Antibody mutations at the interface with a PTS system IIB component

The target was the PTS system IIB component from the Terrabacteria group: MNILLICNAGMSTGIMRLRLEDELKRRGIEGSVNAVPLVELDDYIESAEVFLLGPQIRFAKDDVAAKAGNKLTMVIAPQDFGAMNAKKVMDDIIGNGVNV

The starting antibody Fv, with its heavy chain (HC) and light chain (LC) each numbered sequentially, was: VH: QVQLVQSGAEVKKPGSSVKVSCKASGGTLRSYEISWVRQAPGQGLEYLGYIDMDQLNTRYNQKFKGRVTITADKSTSTAYMELSSLRSEDTAVYYCARLGGVLGGGSSSGYWGQGTMVTVSS VL: DVVMTQSPLSLPVTLGQPASISCRSSQSVEEIDGIILLYWFQQRPGQSPRRLIYKASSRDSGVPDRFSGSGSGTDFTLKISRVEAEDVGVYYCMQLTVDQYTFGQGTKLEIK

Every structure and every effect described here came from a computed prediction of the complex, and none was measured.

Trial 1 combined HC Y32→K with LC D33→H, and the design ranked far worse than the start. The backbone of HC Y32 had hydrogen bonded to target D62, while LC D33, in CDR-L1, had rested against target P37 and bonded to the backbone of target L38. A carboxylate is a good partner for a backbone NH, and histidine may have been a poor substitute. However, the variant could not be placed reliably on the target, and neither mutation could be singled out.

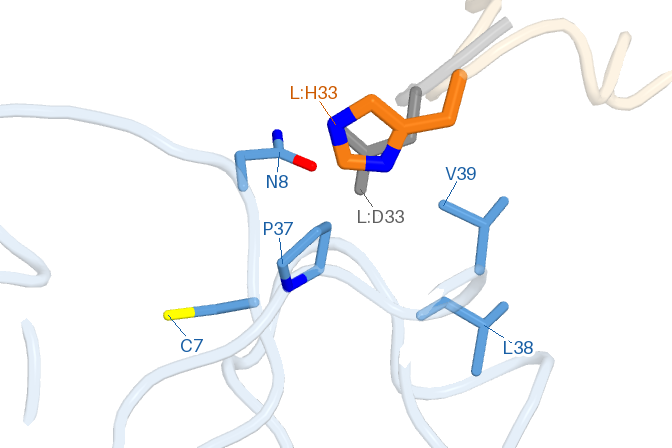
LC D33→H is shown near target P37, L38 and V39, with the old side chain in gray, the new one in orange and the target's residues in blue. The close-ups each come from a single predicted structure, whose polar contacts are dashed; the text counts only contacts that most of the models share.

Trial 2 made HC R59→K, HC S108→D and LC D33→I. Predicted binding was much weaker than for the start, and no dependable pose emerged. HC R59 had lain against target P78, and HC S108 had hydrogen bonded to target D63. An aspartate there could have repelled that acid, while isoleucine at LC 33 had no side-chain group able to bond to the target backbone.

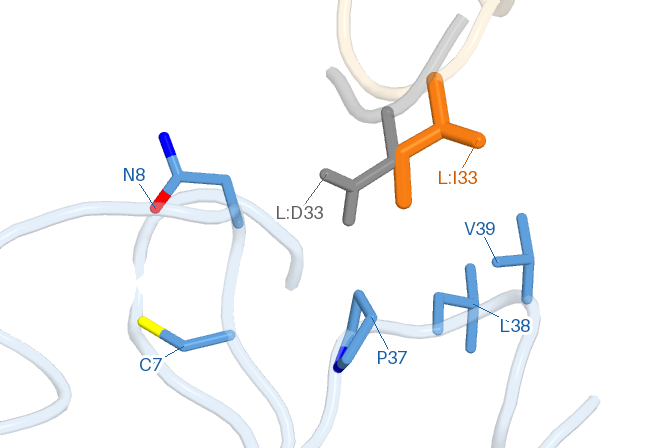
LC D33→I is shown beside target N8, P37 and L38.

Trial 3 paired HC Y32→F with LC D33→N and ranked worse, so the start remained the running best. These were chemically mild changes, removing a hydroxyl near target D62 and a charge near target L38. The pose was again too uncertain to reveal new contacts. All three trials had taken the acid from LC 33, which suggested that it mattered, although it had never been changed alone.

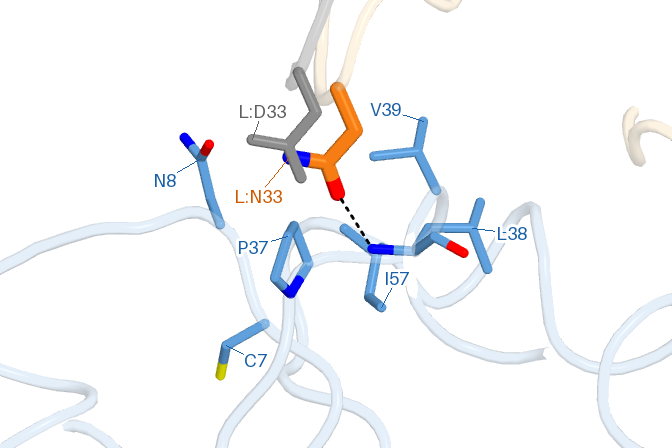
LC D33→N appears with target P37, L38, V39 and I57.

In trial 4, HC Q55→N and LC D33→E made the modelled interaction stronger. In CDR-H2, HC Q55 had bonded to target K61 and lain against target M74 and V75. The shorter asparagine gave up those contacts, kept a hydrogen bond to the backbone of target V75 and met target D92. On the other chain, the longer acid kept its hold on target P37 and L38 and also reached the backbone of target V39.

Nearby, HC S31 gained a bond to the backbone of target T73, and HC Y32 moved its backbone bond from target D62 to K61. Keeping each side chain's chemistry while adjusting its length seemed to improve the fit. Both mutations were carried into the new running best.

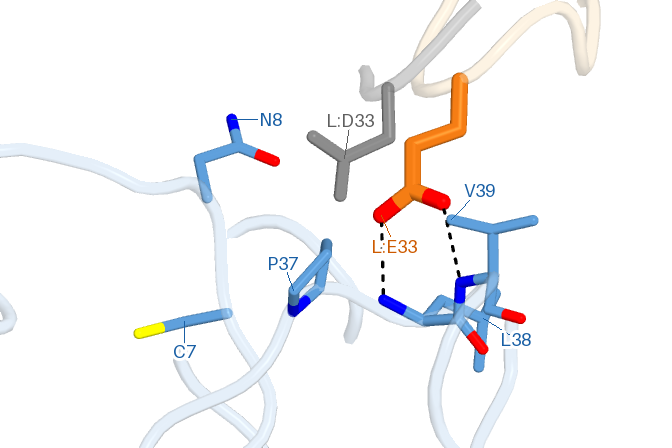
LC D33→E is drawn next to target P37, L38 and V39.

Trial 5 introduced HC N57→D and HC S109→L, and predicted binding weakened. At HC 57, both side chains touched target A77 and hydrogen bonded to target Q79. The clearer change was in CDR-H3, where HC S109 had bonded to target D62 through both backbone and side chain, and leucine made no lasting contact. Replacing a hydroxyl with a hydrocarbon beside an acid was the likelier cost. The pair was dropped.

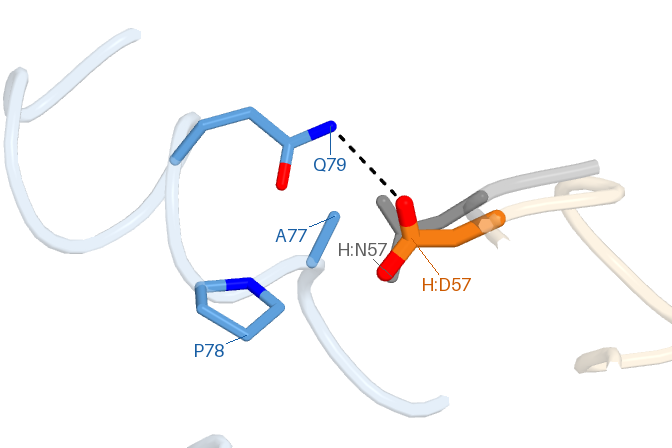
HC N57→D is shown alongside target A77, P78 and Q79.

With HC Y32→F and HC D52→R, trial 6 ranked far worse than the running best. HC D52 had formed a salt bridge with target K61, to which the backbone of HC Y32 had also bonded. Arginine would have set a bulky positive group against that lysine. This was a plausible cause, but the variant had no reliable pose, and the phenylalanine could also have contributed.

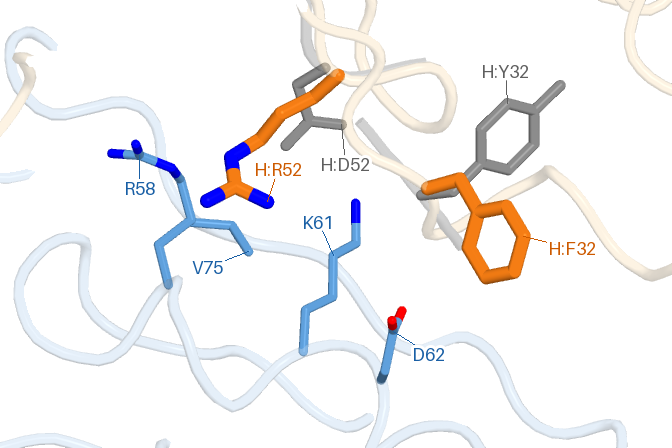
HC D52→R and HC Y32→F are laid onto the earlier design's pose, near target R58, K61, D62 and V75.

Trial 7 brought together HC R30→L, HC L103→N and LC Y101→D, and predicted binding was essentially unchanged. HC N103 added hydrogen bonds to target D63, where leucine had only made contact. LC D101 turned a glancing encounter with target R58 into a salt bridge. Against that, HC L30 lost the arginine's bonds to target G69 and N70, and HC S31 let go of target T73. Gains on one side may have offset losses on the other, and the running best stayed as it was.

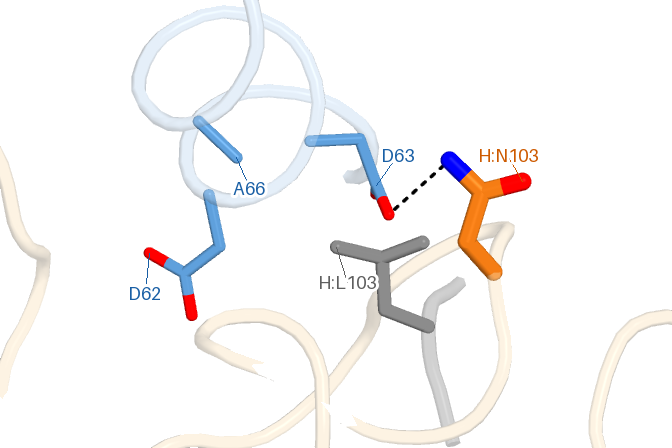
HC L103→N appears beside target D62, D63 and A66.

Trial 8, HC S31→N with HC S108→R, ranked better. In CDR-H1, the serine had bonded to the backbone of target T73. Asparagine bonded to the backbones of both target K71 and T73 and settled against L72 between them. An amide can both donate and accept hydrogen bonds, which suits exposed backbone where a loop runs into a strand. Meanwhile, HC S108 had only grazed target D62, whereas arginine lay along target D62 and A65, bringing positive charge to an acidic stretch of helix. Either or both could have produced the gain, and both joined the running best.

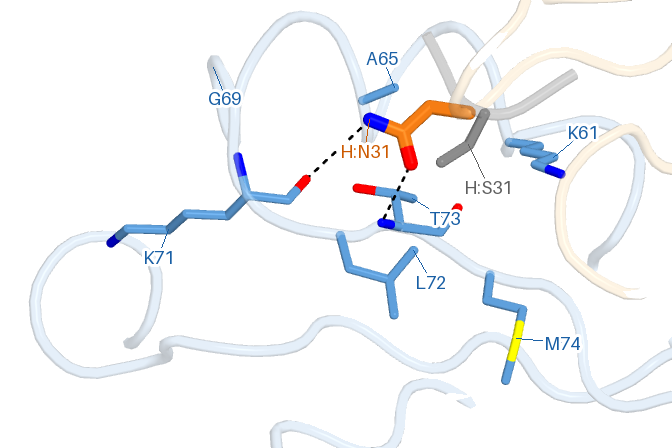
HC S31→N is drawn with target K61, K71, L72 and T73.

Trial 9 made HC N57→D, HC L99→N and LC L96→E, and the modelled interaction got stronger. The direct contacts explained little. HC D57 kept the same partners, target A77 and Q79. HC N99 just brushed target D62, where leucine had made no stable contact, and LC E96 loosened the old contact with target F59.

More happened around them. The backbones of HC G100 and G106 gained hydrogen bonds to target D62, while HC R98 lost its salt bridge to that residue and HC Y32 lost its bond to target K61. CDR-H3 may have settled differently, but no single mutation could take the credit. All three were carried forward, including the aspartate that had been dropped in trial 5.

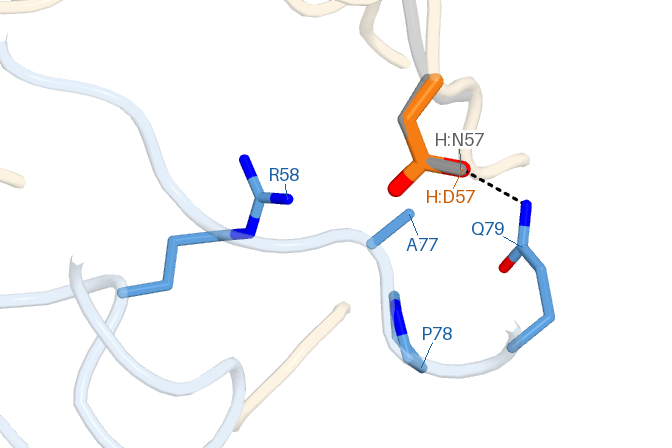
HC N57→D is shown among target R58, A77, P78 and Q79.

After HC Y50→W, HC G105→H and LC L37→M in trial 10, predicted binding was far weaker. HC Y50 had both leaned on target R58 and hydrogen bonded to it, and tryptophan kept only the packing. HC G105 had skimmed target F59 and D62, but histidine held neither, and HC G100 lost its bond to target D62. LC M37 still met target F59, as leucine had. The missing hydroxyl and a less flexible CDR-H3 were both reasonable suspects.

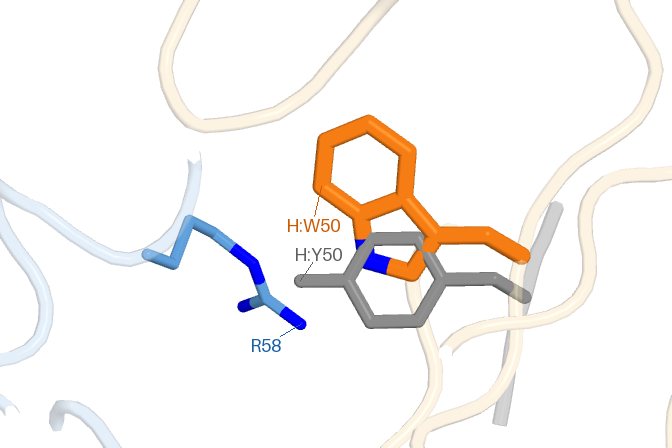
HC Y50→W is pictured with target R58.

Trial 11 combined HC G101→K and LC L37→Y, and it ranked far below the running best. The glycine had sat at the edge of target D62, and the leucine had rested on target F59. Both replacements were larger, so they may have distorted the loop or crowded the phenylalanine. Without a trustworthy pose, that remained a guess.

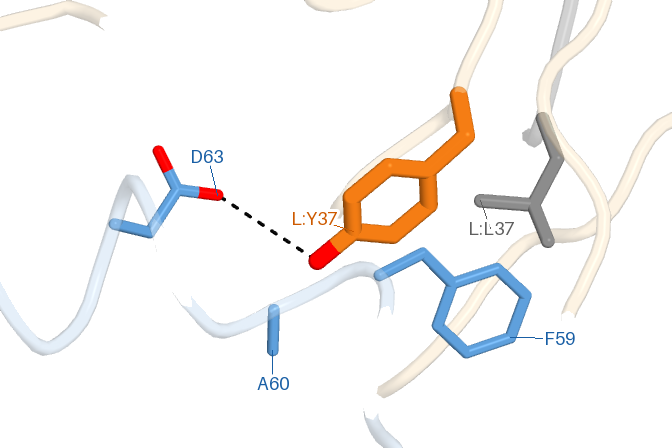
LC L37→Y appears near target F59, A60 and D63.

In trial 12, HC N55→K and LC I32→R left the modelled interaction much weaker. Locally, the new contacts looked attractive. HC K55 kept the bond to the backbone of target V75 and formed a salt bridge with target D92. LC R32 kept the isoleucine's contact with target F59 and added a bond to the backbone of target Q56. Yet HC D54 lost its salt bridge to target K61, along with its contacts to target M74 and N96. Disturbing that neighbour may have cost more than the new bonds supplied.

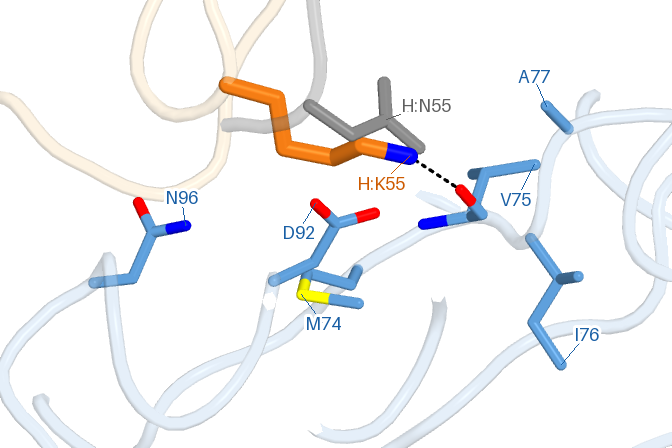
HC N55→K is drawn beside target M74, V75, D92 and N96.

Trial 13 paired the reversal HC D57→N with HC N99→F and ranked about level with the running best, which was retained. HC 57 again held target A77 and Q79 with either side chain. HC F99 lost the faint contact with target D62, and the bonds from HC G100 and G106 disappeared too. New packing, including HC Y32 on target D62 and HC E33 on target R58, may have compensated. Those glycine bonds therefore did not appear indispensable.

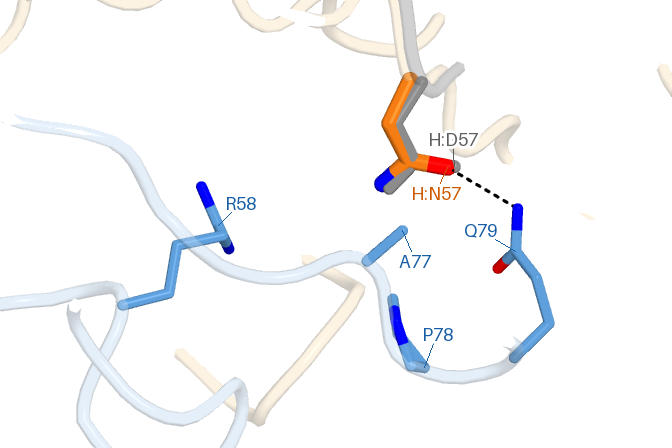
HC D57→N is shown with target A77, P78 and Q79.

Trial 14 tested HC R30→K with HC N99→S, and predicted binding was weaker. HC R30 had bonded to the backbone of target N70 and lain against target L72, while lysine only just reached the former. HC S99 made no persistent contact, the glycine bonds to target D62 vanished, and HC R108 slipped off target A65. Since trial 13 had tolerated losing the glycine bonds, suspicion fell on the loss of arginine's broad hydrogen-bonding group at HC 30, though the serine could not be excluded.

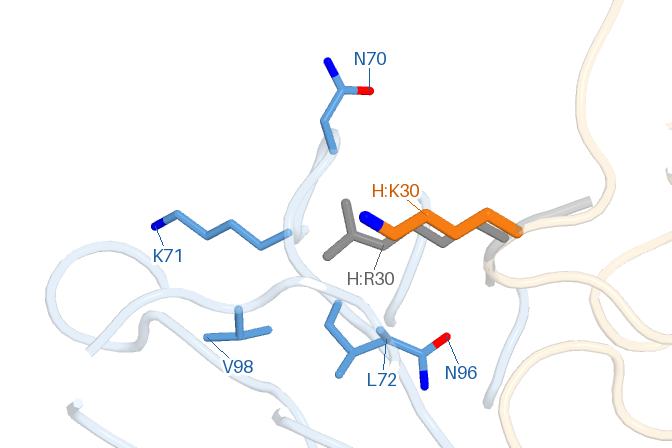
HC R30→K appears alongside target N70, K71 and L72.

Trial 15 made HC R59→L, HC N99→G and LC V98→K, and the design ranked far worse. HC R59 had rested on target P78 and hydrogen bonded to target Q79, and leucine did neither. HC G99 remained marginal at target D62, while LC K98 lost the valine's light touch on target R58. A new salt bridge from LC D99 to target R58 did not rescue the design. Losing HC R59 was the most visible damage, but its effect was not isolated.

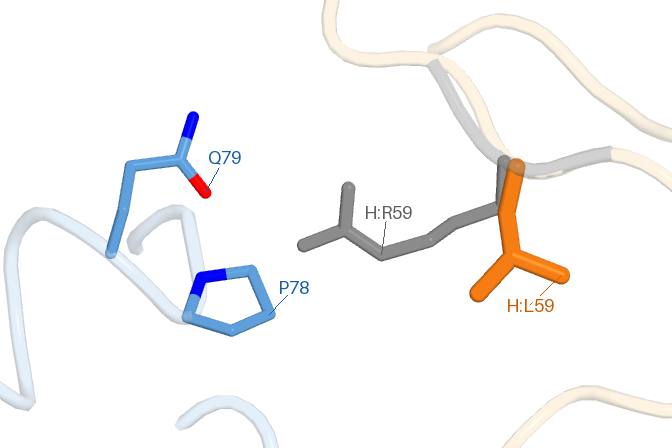
HC R59→L is drawn next to target P78 and Q79.

The best design overall was the one from trial 9, which ranked far better than the start and had a confidently predicted interface. It carried HC S31→N, Q55→N, N57→D, L99→N and S108→R, together with LC D33→E and L96→E.

Its sequence was: VH: QVQLVQSGAEVKKPGSSVKVSCKASGGTLRNYEISWVRQAPGQGLEYLGYIDMDNLDTRYNQKFKGRVTITADKSTSTAYMELSSLRSEDTAVYYCARNGGVLGGGSRSGYWGQGTMVTVSS VL: DVVMTQSPLSLPVTLGQPASISCRSSQSVEEIEGIILLYWFQQRPGQSPRRLIYKASSRDSGVPDRFSGSGSGTDFTLKISRVEAEDVGVYYCMQETVDQYTFGQGTKLEIK

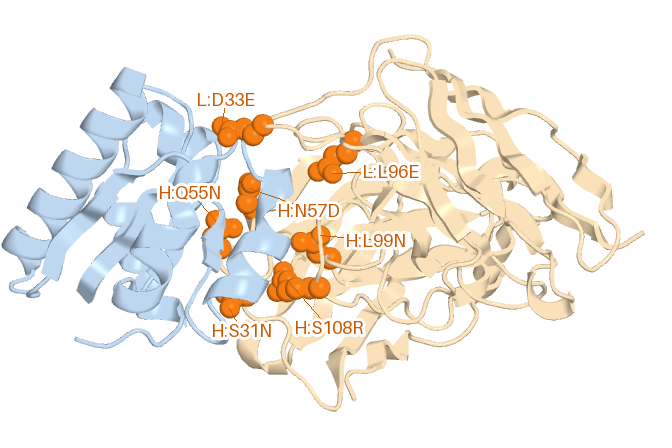
The whole final complex is shown with the target in pale blue, the binder in pale orange and the side chains that differ from the start as orange spheres.

Taken together, the predictions favored a binder that matched the charges on the target helix from R58 to D63. Target R58 was met by an acid at HC 33 and a tyrosine at HC 50, and target K61 by acids at HC 52 and 54. Target D62 took the arginine at HC 108 and the CDR-H3 backbone, and target D63 took LC K55. Aliphatic side chains at LC 32 and 37 covered target F59.

Around that core, the predictions favored asparagines at HC 31 and 55 for bonding to the target backbone, and arginines at HC 30 and 59 for reaching target N70 and Q79. They also favored glutamate at LC 33, which ended up bonded to target N8, while HC 57 appeared to accept either aspartate or asparagine. They went against designs that put positive residues at HC 52, HC 55 or LC 32, removed the acid at LC 33, or added bulk at HC G101, HC G105 or LC L37. Because mutations always came in groups, each of these preferences remained an inference.